Q: What is the target, and where does the binder sit on it?

A: It is the fructose-specific EIIABC component of a sugar phosphotransferase system from Planctomycetia, possibly just one domain. The site combines helices, a strand and neighbouring loops. All structures here are computed, and so is every verdict on binding.

Q: The target sequence is: MISSTTDDGTPIRCEICSESSLVNVSRPPGDSVCPNCGAFLWVDALVEITQQKSFVPDIRLREIAATVRSDAVREITSRAAAEFDWSIAQQNELSDAILKREELGSTGIGSGFAVPHASVDWLSSCVTVMAFAPNGIDFDSLDGQPVRTVILIASPKSKPGDHLRLLERVSRSLRFLGHTAA

The starting minibinder, 71 residues long, is: MSKAERRQQLLRDLREARRRLRERGRRDGDVHALELAIYIGIAIPFVEAKNYNEEIVAKRIRDAFAYLARQ

In silico complex, binder last:
Amino acid sequence: MISSTTDDGTPIRCEICSESSLVNVSRPPGDSVCPNCGAFLWVDALVEITQQKSFVPDIRLREIAATVRSDAVREITSRAAAEFDWSIAQQNELSDAILKREELGSTGIGSGFAVPHASVDWLSSCVTVMAFAPNGIDFDSLDGQPVRTVILIASPKSKPGDHLRLLERVSRSLRFLGHTAA
Amino acid sequence: MSKAERRQQLLRDLREARRRLRERGRRDGDVHALELAIYIGIAIPFVEAKNYNEEIVAKRIRDAFAYLARQ
């Protein structure tokens, strides 16, 4: 079956109870409720994982030197600004927005990954930057381990649905990859 | 409280925070509440698998409820 999202719904395995079911999804952010346990399903991210699509960042930074969260955010945004020809004002706005968002709760999702993110007015589409931090970054990750791979996401404020969908997709993909790599 | 009891309390709190964050996000169009719900939801499998730092998870729960208290 190339697609099973037609009249009978989308086949989904619940991440909480592991039961598979056919569910009809809501409008963005593409969610539904698991009929077995009532947990919230993020259909679009699960569909992409089951189709074995790989995550491909817009920019891949081979190595960053930072070992502190704020330094990492600023180093990555500086490198991305150079690549995309963002102004210094745009660069600073993005890094400040990301760090302000981090104050509301760390994006260290475990297994060595973090997904710092923010939205700005001057982007027309989401941008993803993958960075490798061989020295490890203290990101207050869920499992208490240092972060060695950072996926920074910058999104347009005008497209909050796209932002949420990308954030869910990346976060689930990284958790899946970390689980299979272990 | 035993280690197992603390873990179950964390799970109850995570699930409640996620529920309230999703409700606020849909009711009010609060994109940030929906973001927090995603990250709260991600923590649940780590706590279920006993692969978590308790102080970090507890802080994320407190931050989520603090956000919910802002009305």

True or false: D63M changes predicted binding very little.

A: True. On binder helix 3, Asp63 only grazes target Leu104. Methionine rests against Leu104 and Gly105, but the extra contact brings no clear gain.

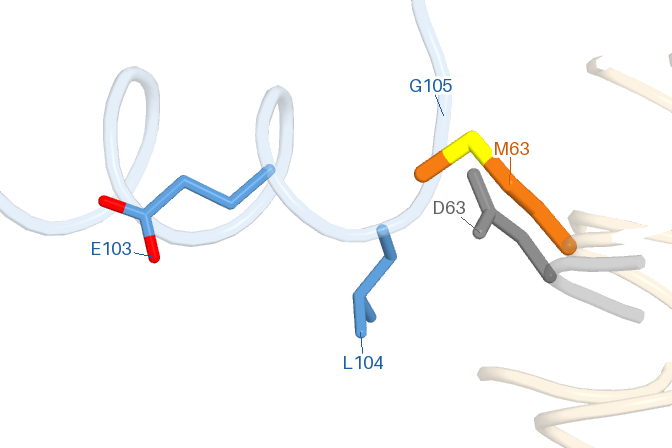
D63M beside target Glu103, Leu104 and Gly105, with the old side chain gray, the new orange and target residues blue. Each close-up shows one of several predicted models, with close polar atoms joined by dashes; only those that persist from model to model count as bonds in the text.

Q: Does Y52R improve or worsen predicted binding?

A: It worsens it. Tyr52, in a binder loop, only brushes target Leu142 and Asp143, and the arginine variant has no reliable pose. Such faint contacts don't explain the loss.

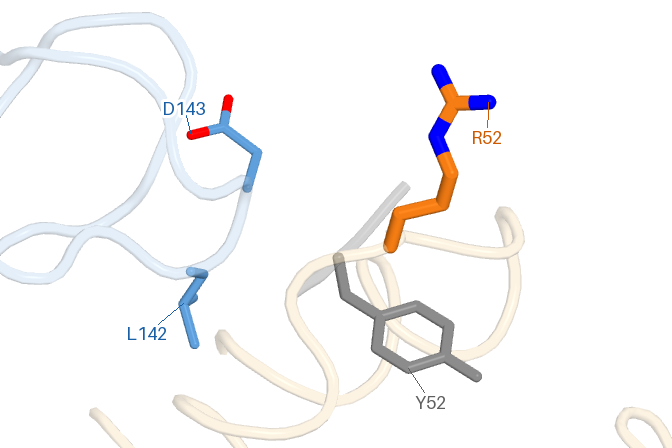
Y52R laid onto the earlier design's pose, near target Leu142 and Asp143.

Q: Characterise the predicted outcome of L34H.

A: Essentially unchanged binding. Histidine on binder helix 2 leans on target Leu164 as leucine does, though binder Val31 loses target Pro160.

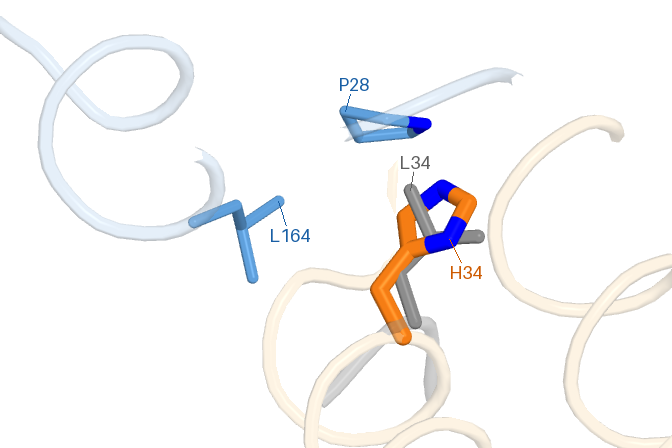
L34H with target Pro28 and Leu164.

Q: True or false: N51Q makes little difference to modelled binding.

A: True. In the binder loop, Asn51 skims target Leu142 and Asp143, and the longer glutamine skims only Asp143.

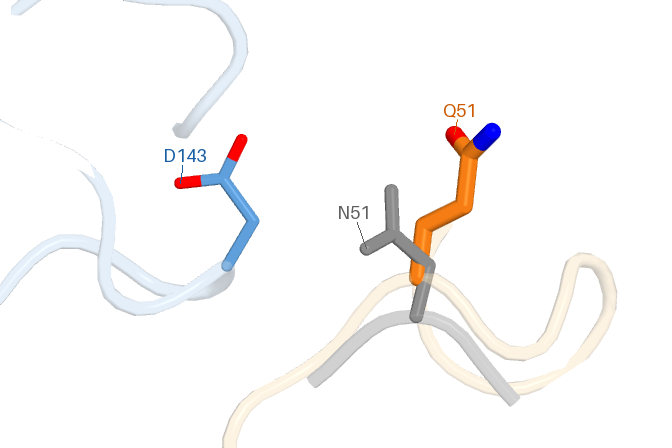
N51Q next to target Asp143.

Q: Is I42F/N53Q expected to help or hurt?

A: Neither. On binder helix 2, phenylalanine keeps Ile42's contact with target Ile109 and reaches Ser171 and Arg175. In the loop, Gln53 adds contacts with target Asp143 and Gly144 and retains Asn53's hydrogen bond to Leu142, which runs backbone to backbone and needs no particular side chain.

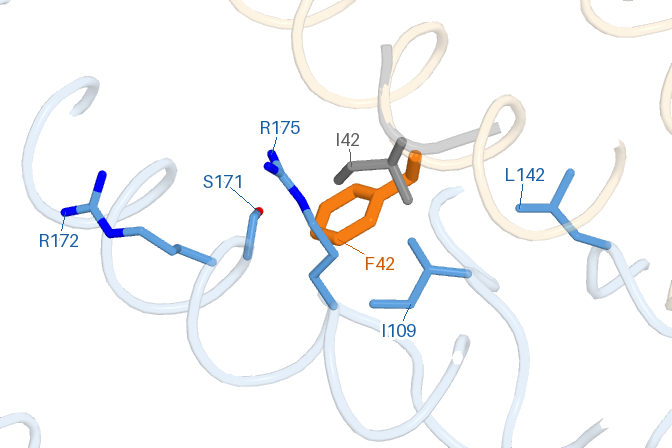
I42F among target Ile109, Ser171 and Arg175.

Q: What is the predicted effect of I38K?

A: Impaired binding. Ile38, on binder helix 2, lies against target Leu167 and Glu168, while the lysine variant cannot be placed with confidence. A charge may be poorly tolerated against the leucine, even with a glutamate nearby.

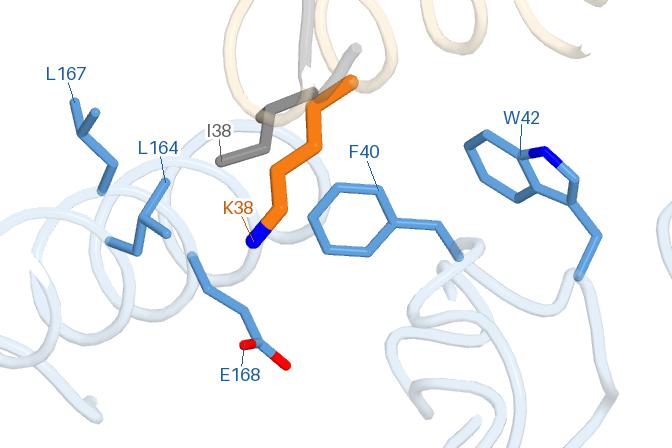
I38K with target Leu164, Leu167 and Glu168.

Q: True or false: I38A/R70Y leaves predicted binding much as it is.

A: False; it deteriorates, and the pose is uncertain. Alanine probably covers less of target Leu167 and Glu168 than Ile38 does. Arg70, on binder helix 3, hardly meets target Leu104, but its replacement could share the blame.

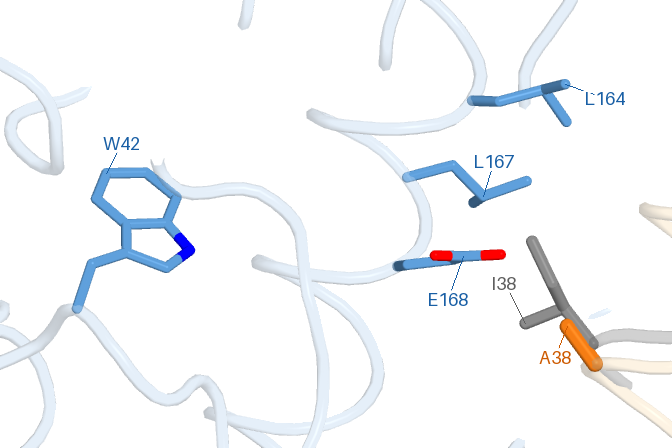
I38A with target Leu164, Leu167 and Glu168.

Q: Can you tell me whether I56R improves or worsens modelled binding?

A: It looks neutral. Ile56, on binder helix 3, touches target Asp140 and Ser141. Arginine touches Asp140 and Gly144 and forms salt bridges with Asp138 and Asp140. The cost of pulling those charges from water may offset their attraction.

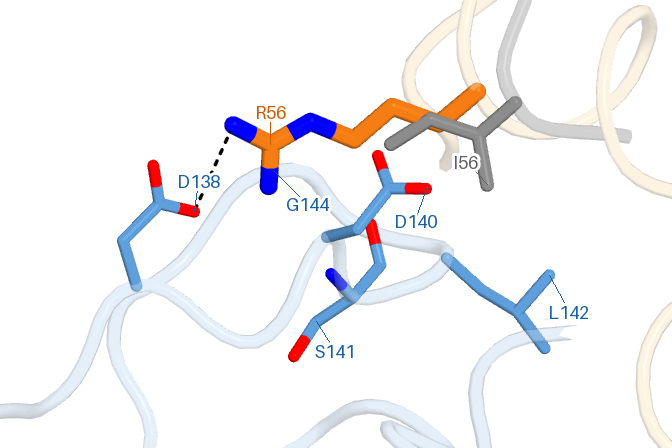
I56R near target Asp138, Asp140, Ser141 and Gly144.

Q: Characterise the computed outcome of I42V/N51H.

A: About the same binding. The binder's smaller Val42 still meets target Ile109 and also touches Arg175. His51 turns a glancing contact with target Asp143 into a hydrogen bond, without a net gain for the pair.

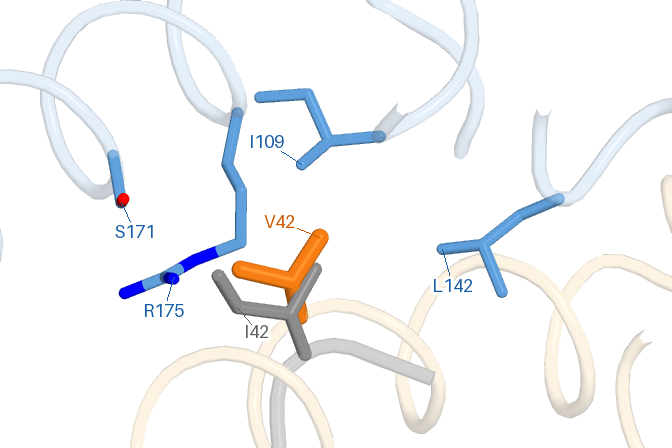
I42V with target Ile109 and Arg175.

Q: True or false: F46I has little effect on predicted binding.

A: True. Phe46, on binder helix 2, covers target Ile109, Gly110, Leu142 and Asp143. Isoleucine keeps only Leu142, while binder Arg60 gains a hydrogen bond to the target's Ser106 backbone. The ring seems dispensable.

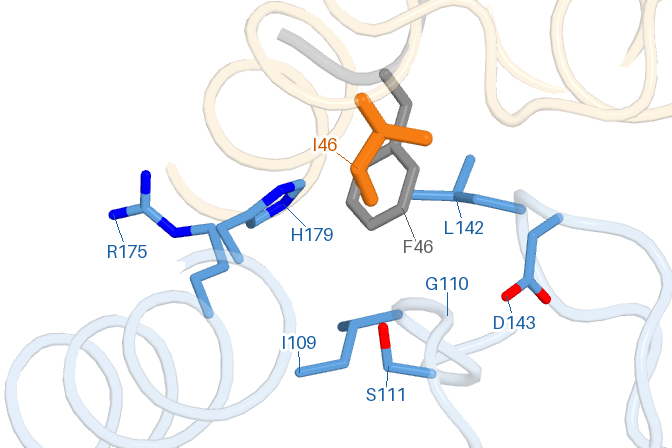
F46I among target Ile109, Gly110, Leu142 and Asp143.

Q: Does I38Q/R60F raise or lower predicted binding?

A: Neither. Binder Gln38 preserves the contacts with target Leu167 and Glu168, suggesting that an uncharged side chain of sufficient size will serve. Arg60, on helix 3, touches target Leu142 and hydrogen-bonds to Ser106 and the backbones of Gly108 and Asp140; phenylalanine merely rests on Gly105. Binder Leu36 gains target Leu104, and binder Pro45 loses Arg175. These contacts don't explain why losing the bonds costs so little.

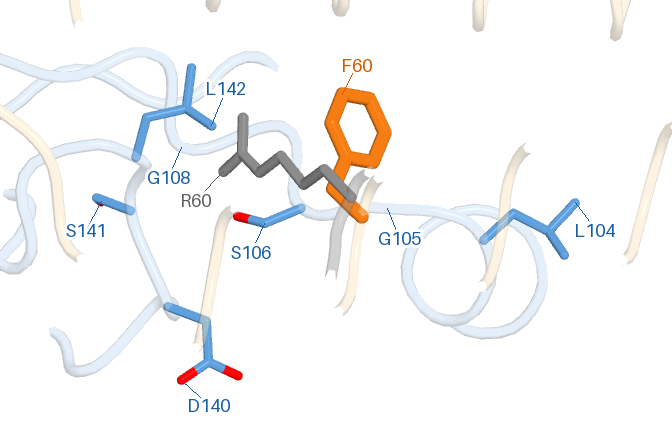
R60F with target Gly105, Ser106, Gly108, Asp140 and Leu142.

Q: How does L34F fare in the predictions?

A: Binding is largely unchanged. The binder's new ring keeps target Leu164 and adds Phe40, and binder His32 now touches target Arg101. With histidine also tolerated, position 34 looks permissive.

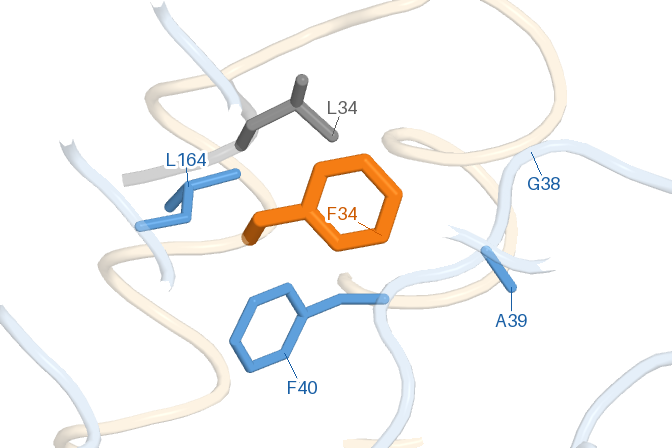
L34F with target Phe40 and Leu164.

Q: True or false: P45R changes predicted binding very little.

A: False; it improves greatly, and this variant becomes the best design so far. Both residues lie against target Arg175, and arginine brings a like charge, so the contacts don't explain it. Proline lacks the backbone NH that a helix uses for hydrogen bonding, so removing it may steady binder helix 2.

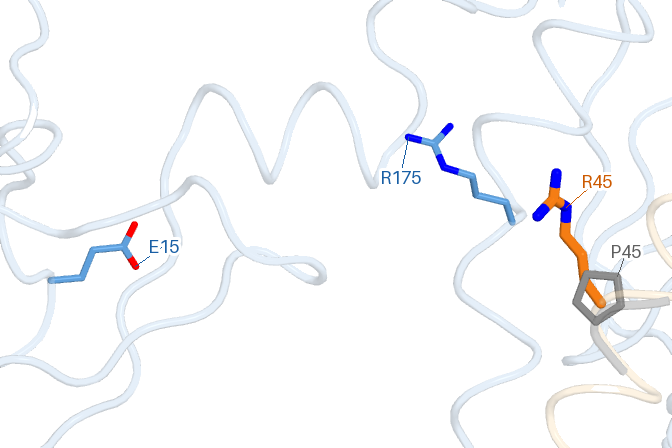
P45R with target Glu15 and Arg175.

Q: On top of that, does Y39F improve or worsen predicted binding?

A: It improves it greatly and is carried forward. On binder helix 2, both rings nestle against target Thr107, Ile109, His117 and Leu167, but phenylalanine gives up tyrosine's hydrogen bonds to His117 and the Val115 backbone. Binder Glu35 now presses against His117, and binder Ile42 against Arg175. Perhaps burying the hydroxyl in this partly greasy pocket costs more than its bonds repay.

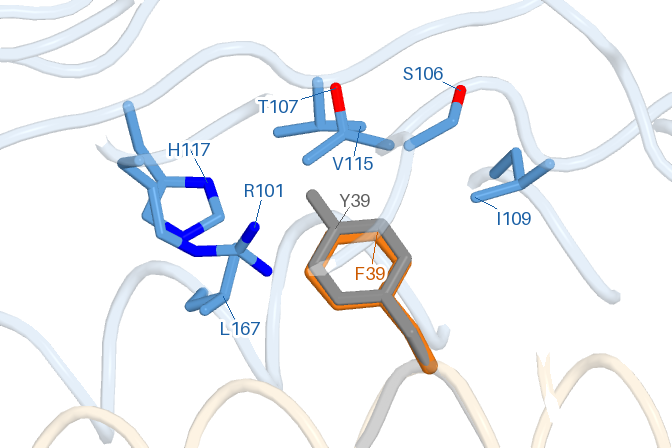
Y39F, with the old binder laid onto the new pose, among target Thr107, Ile109, Val115, His117 and Leu167.

Q: Characterise the predicted outcome of F46R/D63Q.

A: Improved binding, and both mutations join the best design so far. Binder Arg46 keeps phenylalanine's contacts with target Gly110, Leu142 and Asp143, forms a salt bridge with Asp143, and hydrogen-bonds to Ser111 and the Ile109 backbone. Gln63 settles against target Leu104, which aspartate only grazes. Binder Lys59 gains a salt bridge with target Asp140 and binder Asn53 touches Asp143, while Arg60 loses its bond to Gly108. A more positive binder may suit these acidic loop residues, but neither mutation can be credited alone.

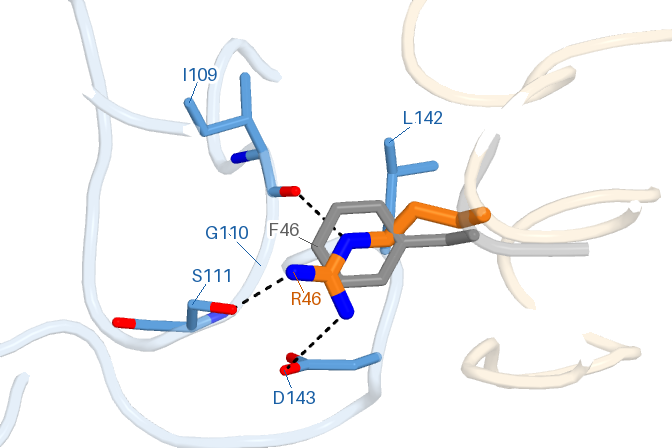
F46R among target Ile109, Gly110, Ser111, Leu142 and Asp143.

Q: True or false: R26L barely alters modelled binding.

A: True. Arg26, on binder helix 1, pairs with target Asp31 in the starting design, but in the best design so far it has no stable contact, and neither does leucine. Binder Ile38 loses target Glu168 without evident cost.

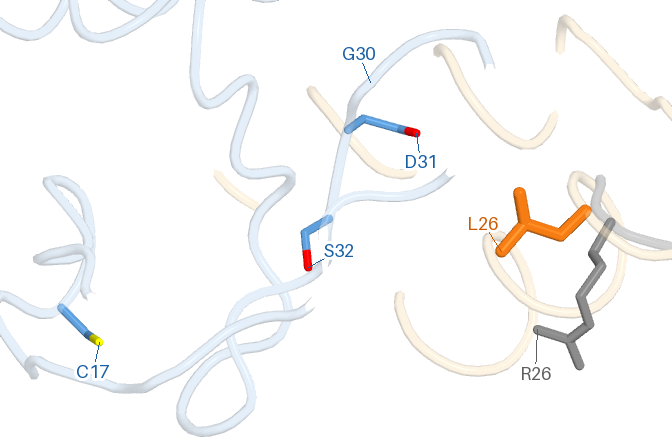
R26L near target Gly30, Asp31 and Ser32.

Q: Is R18H/R46Q expected to improve or worsen binding?

A: Neither, so it is not kept. Binder Gln46 loses arginine's salt bridge and hydrogen bonds, only skimming target Ile109, Gly110, Leu142 and His179. On helix 1, His18 meets target Ile16 and Ala39, where Arg18 has no lasting contact. Binder Arg22 gains target Phe40 and a hydrogen bond to the Gly38 backbone, and binder Arg45 touches Glu15. These gains may compensate, or Arg46's bonds may matter less than they appear to.

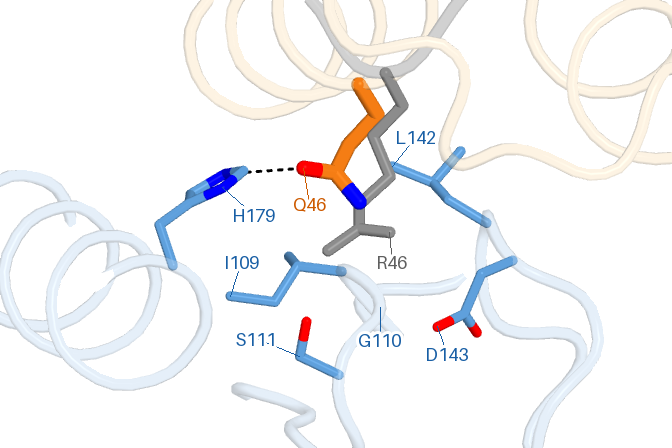
R46Q with target Ile109, Gly110, Ser111, Leu142, Asp143 and His179.

Q: Which design is best overall?

A: The one carrying Y39F/P45R/F46R/D63Q. It is predicted to bind far better than the starting design, with a confidently modelled interface.

Its sequence is: MSKAERRQQLLRDLREARRRLRERGRRDGDVHALELAIFIGIAIRRVEAKNYNEEIVAKRIRQAFAYLARQ

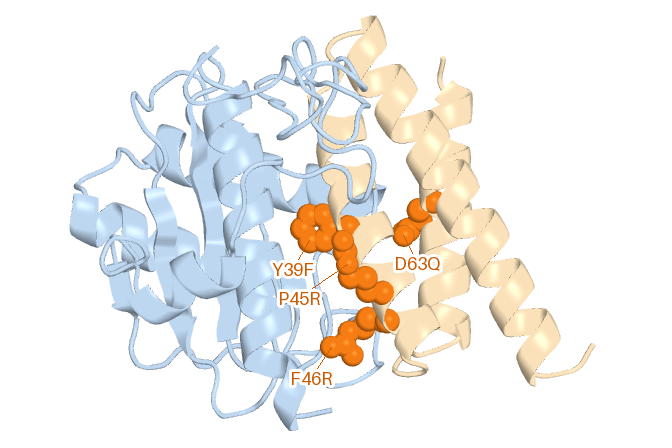
The final complex, with the target pale blue, the binder pale orange and side chains that differ from the start as orange spheres.

Q: What does this target want from a binder?

A: The predictions favor an interface built on binder helix 2. The clearest preferences are phenylalanine over tyrosine at 39, in the pocket around target Ile109, His117 and Leu167, and arginine over proline at 45. Position 38 seems to need a reasonably large, uncharged side chain against target Leu167. Binder Glu35 forms a salt bridge with target Arg101 and hydrogen bonds to His117 and His163, though it is never varied.

Facing the target's Asp140 to Asp143 loop, the models use binder Arg46, Lys59, Arg60 and the Asn53 backbone. Arg46 is favored together with Gln63, which lies on target Leu104. Binder positions 34, 42, 51, 56 and 60 tolerate the alternatives tried, and extra contacts there bring no clear gain. The changes predicted to hurt, and best avoided, are lysine at 38, arginine at 52, and alanine at 38 combined with tyrosine at 70.